# Tuning a minibinder against a damselfly FAM136A-like protein

The target is a FAM136A-like protein from damselflies (Zygoptera), and the sequence shown may be a single domain of it. The site of interest is mostly helical, bringing together the target's N-terminal end and two later helices, along with the loop between those two.

Target sequence: MQEEKKSLVESGLKKLVSDVDKSFLRKMEEKMYLCSAKCCESRDSSYEEVRSCVDRCSAPVMNAQNTVRGELEYFQIRLQRCVNQCHDDIQHKMSATPDAEEVERATKLFDSCAAKCFDDHVSLLPGLLQKISQKVQGKVT

Starting binder, 77 residues: SALEALLEEFRRRIERRLAETDDPERRRRLERILERIRRVQERLAEALRRYGEEGAKAEYAQAFREYLALRLEAVFV

The predicted pose of the binder on its target:
């Protein structure tokens, strides 16, 4: 049950990363390579000046990648907290050595609670994409 | 017990993900999760065998909580 919803979160995150790549990162990477090529065309620059030039060309891509990683990490932390609450909710009701029926019932309660966690976090993905887009490009509105 | 069945299914799932993952860091994390599953399985099985369900209530509860924690650890690894 919640395994299907977990799969929806995973596929939703994969699509989010794909959208960010196609809309922003790939274009920035192309610009980085063109910028780096211009650094290498100079014949009067020292070795260290060329490396410094290339490093500056790479900074926007690296910063964008770090932003995406940070937002995904935060998303994962929030999901983890949601599942931890599910655990806490069932903990105070559990006997120390429950029989198979009690274990099955507790597992179904956990699955239901975790499924809600996954559903809630899937619903956050459009907003997460918007937030990443704004941070990467400095959106105007 | 039902918990023992749930632990075995989770172990199999982790092993499948380990076989599909080439990234060394993710493989290391999955291997650590797998080792923890095995320890929970062994401790639970031994406690149930030695003490029965009544005598092993605390070990069962610990195993159940560790199982839930392990599922959390595995969500996005």
């Amino acid at each position: 049950m919640q395994e299907e919803k977990k799969s929806l979160v995973e596929s939703g995150l994969k699509k989010l990363v794909s959208d960010v790549d196609k809309s922003f990162l790939r274009k920035m990477e192309e610009k980085m390579y063109l910028c780096s090529a211009k650094c290498c065309e100079s014949r009067d620059s020292s070795y260290e000046e060329v490396r410094s030039c290339v490093d500056r060309c790479s900074a926007p891509v690296m910063n964008a990648q770090n932003t995406v990683r940070g937002e995904l990490e935060y998303f994962q932390i929030r999901l983890q907290r949601c599942v931890n609450q599910c655990h806490d909710d069932i903990q105070h009701k559990m006997s120390a050595t429950p029989d198979a029926e009690e274990v099955e019932r507790a597992t179904k309660l956990f699955d239901s609670c975790a499924a809600k966690c996954f559903d809630d976090h899937v619903s956050l993905l459009p907003g997460l994409l918007q937030k990443i887009s704004q941070k990467v490009q400095g959106k105007v509105t | 017990s039902a918990l023992e069945a749930l632990l075995e299914e989770f172990r199999r799932r982790i092993e499948r993900r380990l076989a599909e993952t080439d990234d060394p860091e993710r493989r290391r994390r999955l291997e650590r999760i797998l080792e923890r599953i095995r320890r929970v399985q062994e401790r639970l099985a031994e406690a149930l065998r030695r003490y029965g369900e009544e005598g092993a209530k605390a070990e069962y509860a610990q195993a159940f909580r560790e199982y839930l924690a392990l599922r959390l650890e595995a969500v996005f690894v």

All structures and binding effects described here are predicted by computer, not measured in a laboratory. Each candidate carries one mutation in the binder and is compared with the template, the best design so far. The first template is the starting binder, which the modelling cannot place on the target with confidence.

## 1. Glu53 to Asn

What happens when Glu53, in a loop of the binder, becomes Asn?

Prediction: The candidate is neither a better nor a poorer predicted binder. Asn is shorter and lacks the negative charge, but neither version has a reliable position on the target, so there are no contacts to compare. The template stays.

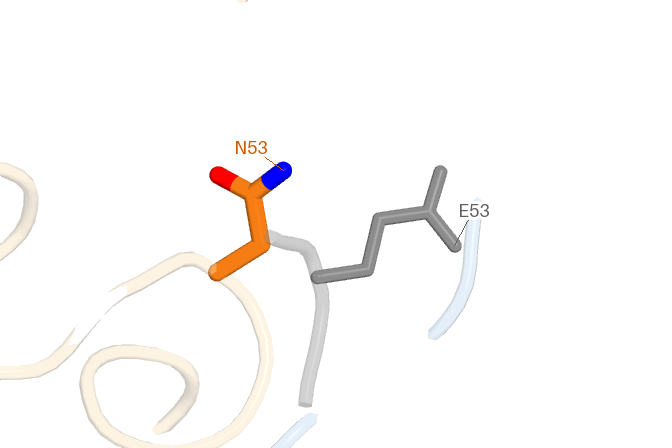
Glu53 to Asn, with the old side chain gray and the new one orange; target residues are blue in close-ups, but none is near enough to appear here. Only one of the repeated predictions is pictured each time, with dashes for its possible hydrogen bonds; the text counts only contacts that most of the models share.

## 2. Ala56 to Ser

How does Ser compare with Ala56 in the binder's third helix?

Prediction: Predicted binding is about the same. The added hydroxyl could form a hydrogen bond, but the binder's placement remains uncertain and no partner can be assigned. Ala56 is kept.

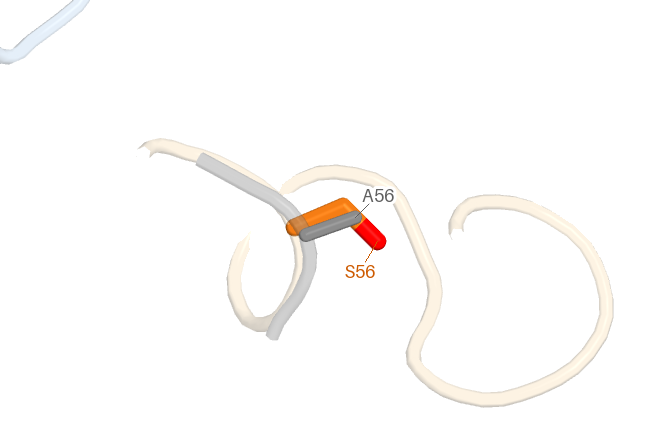
Ala56 to Ser, with the old binder overlaid on the new pose and no target residue in range.

## 3. Leu72 to Lys

What does Lys do in place of Leu72, further along the third helix?

Prediction: This makes for an essentially unchanged predicted binder. Trading a hydrophobic side chain for a positive one is a substantial chemical step, yet neither design docks convincingly. The mutation is dropped.

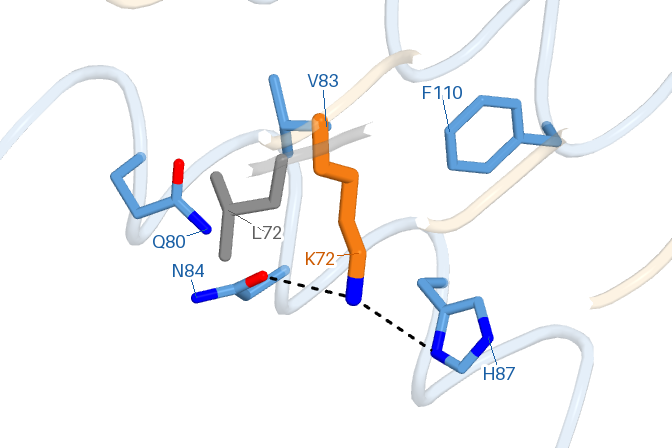
Leu72 to Lys, with target residues Gln80, Val83, Asn84, His87 and Phe110.

## 4. Arg17 to Tyr

What follows from changing Arg17, in the binder's first helix, to Tyr?

Prediction: Candidate and template are comparable predicted binders. An aromatic ring replaces a flexible, positively charged side chain, and the modelling still finds no dependable arrangement for the two proteins. Arg17 remains.

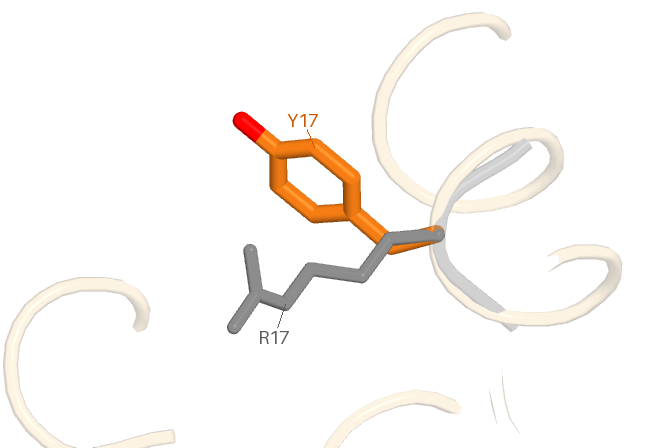
Arg17 to Tyr, with the old binder overlaid on the new pose and no target residue close enough to draw.

## 5. Arg71 to Lys

How does the binder respond when Arg71 in the third helix becomes Lys?

Prediction: Expected binding hardly moves. Lys preserves the positive charge while offering fewer hydrogen-bond donors. With both poses in doubt, this says little about whether the two are interchangeable at an interface. The template keeps Arg.

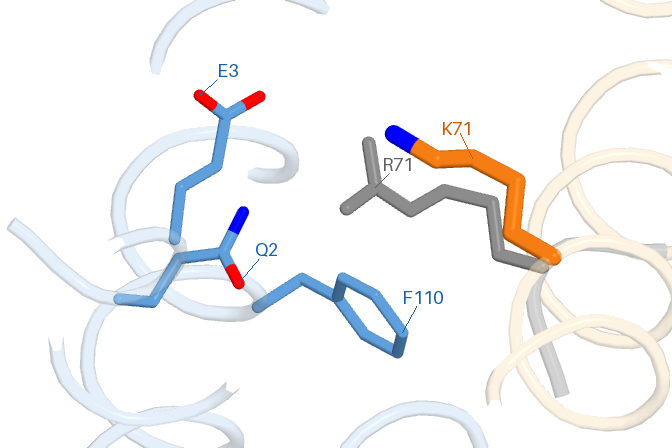
Arg71 to Lys, with target residues Gln2, Glu3 and Phe110.

## 6. Leu72 to Gln

What is the effect of Gln at the binder's position 72?

Prediction: The result is a predicted binder on a par with the template. Gln is polar but neutral, and like Lys at this position, it leaves the docking unresolved. It is not carried forward.

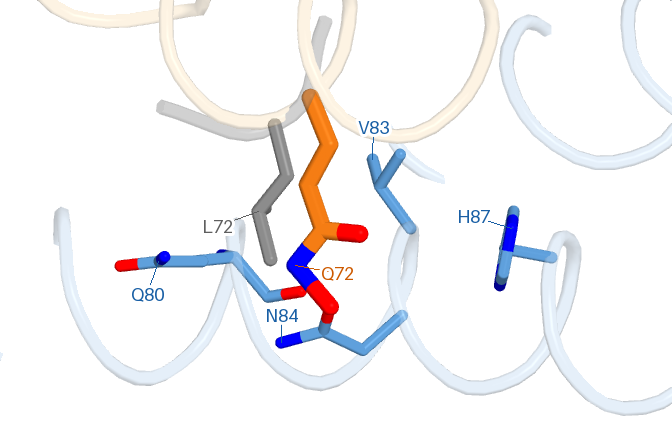
Leu72 to Gln, with target residues Gln80, Val83, Asn84 and His87.

## 7. Ala58 to Val

What comes of enlarging Ala58, in the third helix, to Val?

Prediction: No real difference in binding is predicted. Val adds hydrophobic bulk, although its branched shape is generally less suited to a helix. Neither design settles on the target, and Ala58 stays.

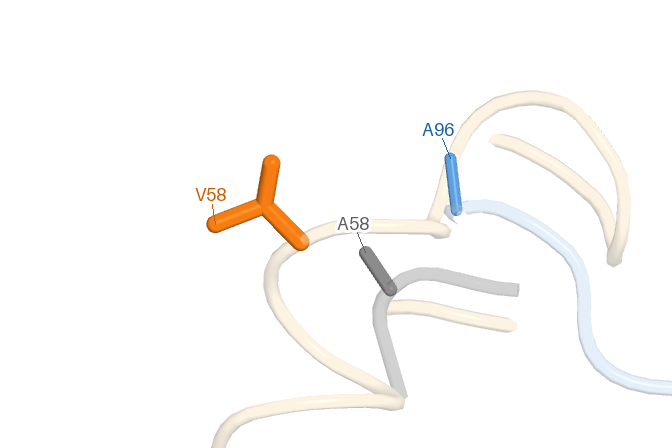
Ala58 to Val, with target residue Ala96.

## 8. Phe76 to Met

How does Met fare in place of Phe76, at the end of the third helix?

Prediction: The candidate is much the same predicted binder as the template. A rigid ring gives way to a flexible hydrophobic chain, with no trustworthy contacts before or after. Phe76 is retained.

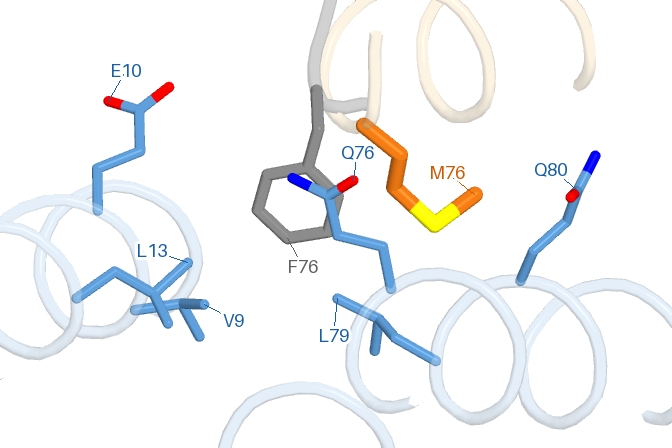
Phe76 to Met, with target residues including Val9, Leu13, Leu79 and Gln80.

## 9. Glu53 to Gln

What if the binder's loop residue Glu53 becomes Gln?

Prediction: Modelled binding stays level. Gln removes the charge while keeping the length of the side chain. As with Asn, the pose remains uncertain, suggesting that this charge alone is not the obstacle. The template is unchanged.

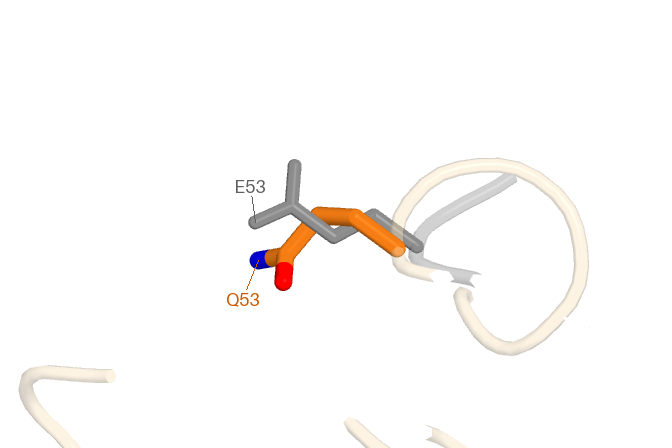
Glu53 to Gln, with the old binder overlaid on the new pose and no target residue nearby.

## 10. Leu72 to Val

What does a smaller hydrophobic residue, Val, do in place of the binder's Leu72?

Prediction: It gives neither a better nor a poorer predicted binder. Charged, polar and smaller nonpolar replacements all fail to produce a credible pose, so they cannot reveal what this position would prefer in a docked binder. Leu72 stays.

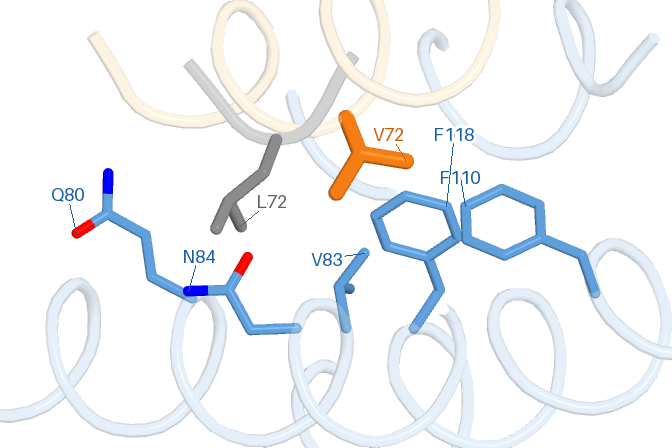
Leu72 to Val, with target residues Gln80, Val83, Asn84, Phe110 and Phe118.

## 11. Lys57 to Arg

How does Arg compare with Lys57, early in the third helix?

Prediction: The two designs are similar predicted binders. The positive charge is conserved and spread over a broader group, but neither side chain has contacts that can be relied on. Lys57 is kept.

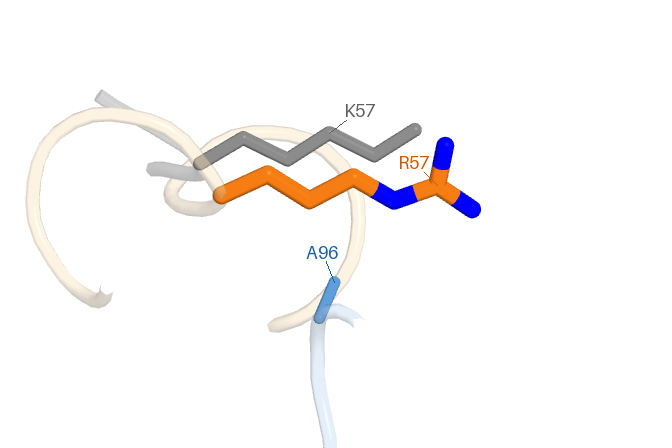
Lys57 to Arg, with the old binder overlaid on the new pose and target residue Ala96 shown.

## 12. Arg17 to Gln

What happens with Gln at position 17 of the first helix?

Prediction: Computed binding is roughly unchanged. Gln keeps a polar tip without the charge and, like Tyr before it, leaves the binder with no clear place on the target. The starting design remains the template.

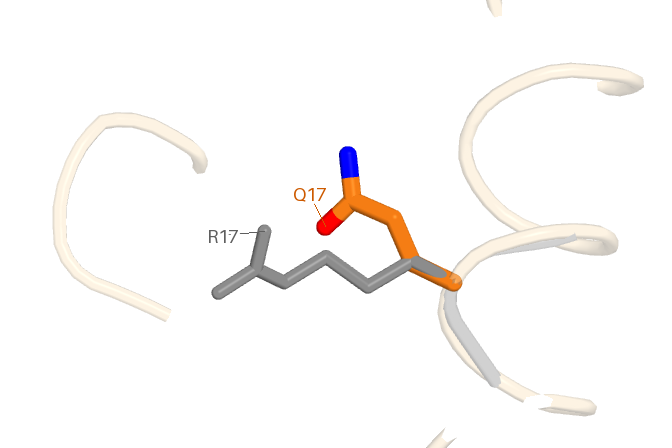
Arg17 to Gln, with the old binder overlaid on the new pose and no target residue within range.

## 13. Tyr67 to Phe

What is the effect of changing Tyr67, in the middle of the third helix, to Phe?

Prediction: The candidate is a far better predicted binder. Where the template has no reliable pose, this design docks, with Phe67 resting against the target's Thr107.

The only chemical difference is the loss of a hydroxyl. Burying such a group without a hydrogen-bond partner is costly, so a plain ring may fit more easily against the target or within the binder's own helices. That is an inference, since there is no dependable Tyr67 pose for comparison. The candidate becomes the template.

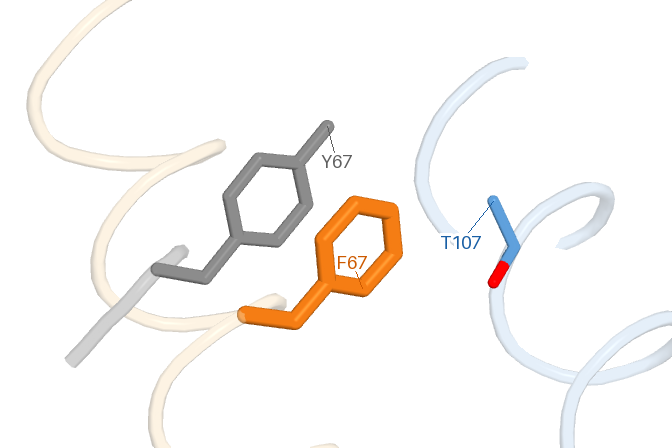
Tyr67 to Phe, with target residue Thr107.

## 14. Val75 to Gln

With Phe67 in place, what does Gln do instead of Val75, near the end of the third helix?

Prediction: This is a much poorer predicted binder. Val75 nestles against the target's Val83, Phe110 and Phe118, while its backbone forms a hydrogen bond with the target's Lys6. Gln75 keeps that bond and the Phe118 contact, and it also touches and hydrogen-bonds to the target's Gln2. However, it loses Val83 and Phe110.

A compact nonpolar side chain appears to suit this hydrophobic patch, and an extra hydrogen bond seems not to repay the lost packing. Val75 stays.

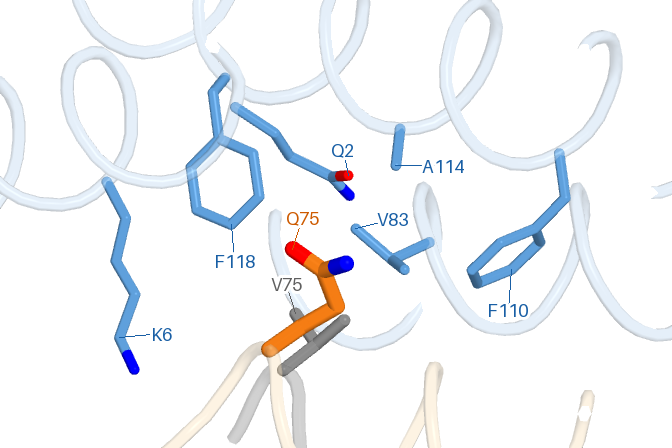
Val75 to Gln, with target residues including Gln2, Lys6, Val83, Phe110 and Phe118.

## 15. Phe64 to Lys

How does the binder respond when Phe64 in the third helix becomes Lys?

Prediction: The mutation yields a far poorer predicted binder. Phe64 lies against the target's Met94, Val103 and Ala106, all nonpolar. With Lys64, the binder can no longer be placed with confidence.

A likely reason is that these residues offer a charged amino group nothing to replace the water it would shed on burial. The mutation is discarded.

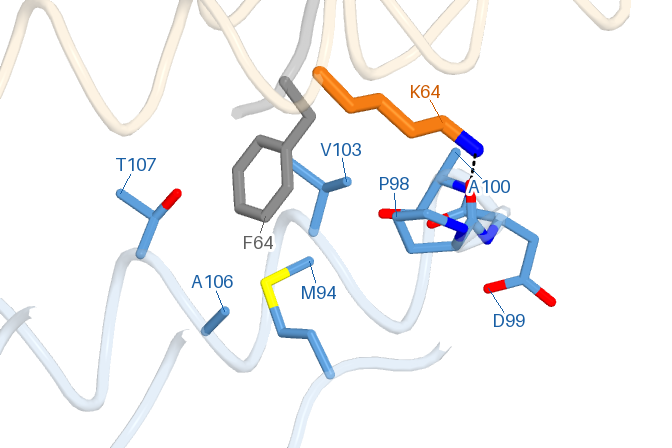
Phe64 to Lys, with target residues including Met94, Val103, Ala106 and Thr107.

## 16. Arg71 to Gln

What follows from replacing the binder's Arg71 with Gln?

Prediction: The candidate comes out a much poorer predicted binder. Arg71 both leans on the target's Phe110 and forms a salt bridge with its Asp111. Gln71 retains the Phe110 contact but, being neutral, cannot make the salt bridge.

The charge pair therefore looks important. The unchanged result with Lys at this position is consistent with that, since Lys keeps the charge and was tried in a design with no settled pose. Arg71 is retained.

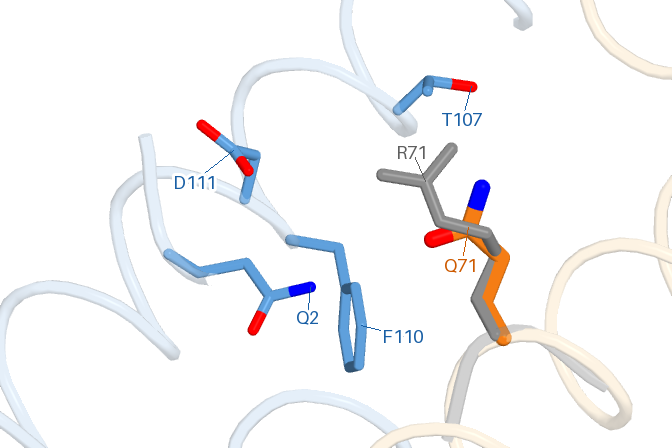
Arg71 to Gln, with target residues Gln2, Thr107, Phe110 and Asp111.

## 17. Phe64 to Ile

What does Ile do in place of the binder's Phe64?

Prediction: Ile makes the candidate a better predicted binder. The side chain itself touches less of the target, keeping Val103 but giving up Met94 and Ala106.

Other contacts shift too. The binder's Leu3 now meets the target's Ala100, its Arg17 forms a salt bridge with the target's Glu3, and its Tyr60 hydrogen-bonds to the backbone of the target's Pro98. Meanwhile, the binder's Ala2 loses the target's Ala100 and Glu104, and the binder's Leu6 loses the target's Thr107.

The local contacts alone do not explain the gain. Ile stays hydrophobic, unlike Lys, and its smaller size may let the whole binder seat itself more favorably. This candidate becomes the template.

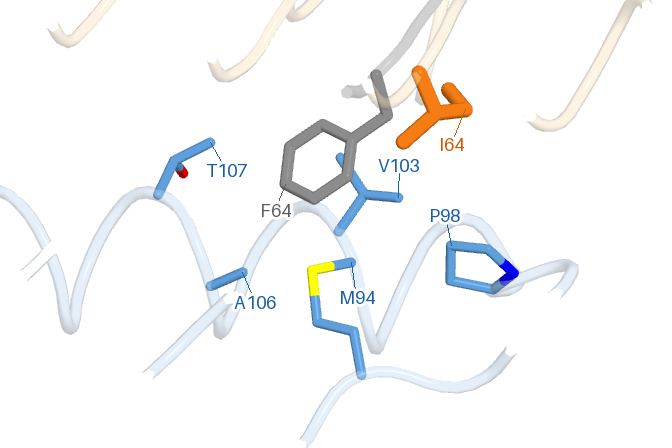
Phe64 to Ile, with target residues Met94, Pro98, Val103, Ala106 and Thr107.

## 18. Arg13 to Glu

What happens when the charge at position 13 of the first helix is reversed, from Arg to Glu?

Prediction: The candidate is about as good a predicted binder as the template. Arg13 only grazes the target's Glu3, and Glu13 puts a second negative charge near it. Elsewhere, the binder's Phe76 gains contact with the target's Leu79 and Phe118.

The added packing might offset some repulsion, or the position may be too peripheral to matter much. Arg13 stays.

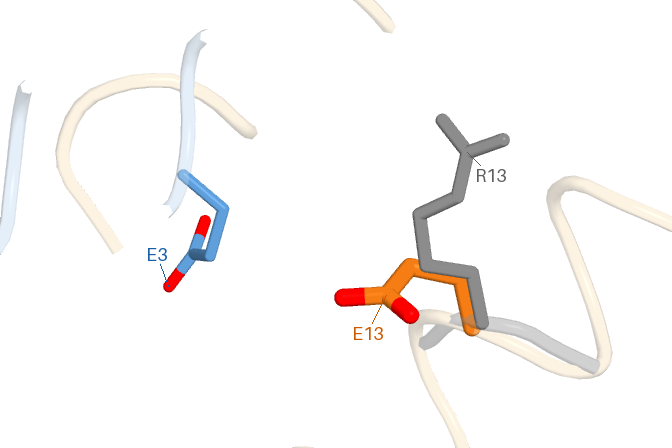
Arg13 to Glu, with target residue Glu3.

## The resulting design

The best design carries two mutations, Tyr67 to Phe and Phe64 to Ile. It is a far better predicted binder than the starting design, and its interface is modelled with confidence.

Final sequence: SALEALLEEFRRRIERRLAETDDPERRRRLERILERIRRVQERLAEALRRYGEEGAKAEYAQAIREFLALRLEAVFV

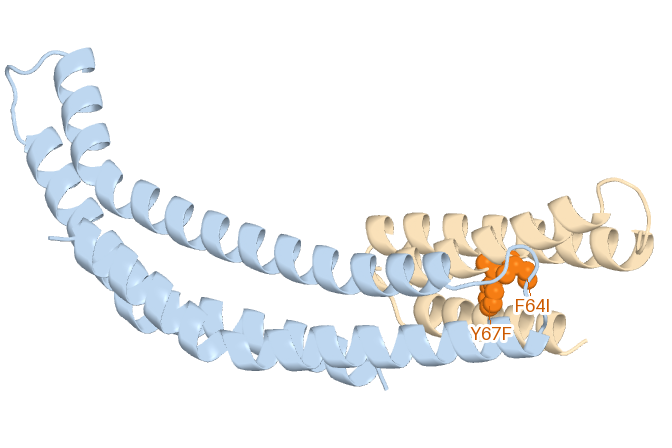
The whole final complex, with the target pale blue, the binder pale orange and the side chains that differ from the start as orange spheres.

## What does this target want from a binder?

The predictions favor a largely hydrophobic face along the binder's third helix. At position 67 they favor Phe over Tyr, against the target's Val103 and Thr107. At 64 they favor Ile over Phe, also against Val103. At 75, a compact Val suits the patch formed by the target's Val83, Phe110 and Phe118. Amid this packing, position 71 appears to need a positive charge, supplied by Arg, to pair with the target's Asp111.

Other binder residues extend the modelled interface, though their preferences are untested in a docked design. Leu68 meets the target's Met94, Leu72 its Val83, His87 and Phe110, and Phe76 its Gln80 and Val83. From the first helix, Leu3 reaches the target's Ala100 and Val103. Polar links join the binder's Arg17 to the target's Glu3, Tyr60 to the target's Pro98 backbone, Arg65 to the target's Gln91, and the backbone of Val75 and Val77 to the target's Lys6.

The predictions argue against a hydroxyl on the ring at 67, a charged residue like Lys at 64, a longer polar side chain like Gln at 75, and loss of the charge at 71. Mutations that make no difference before the binder docks should not be assumed harmless afterwards, since several fall at positions that contact the target in the final model.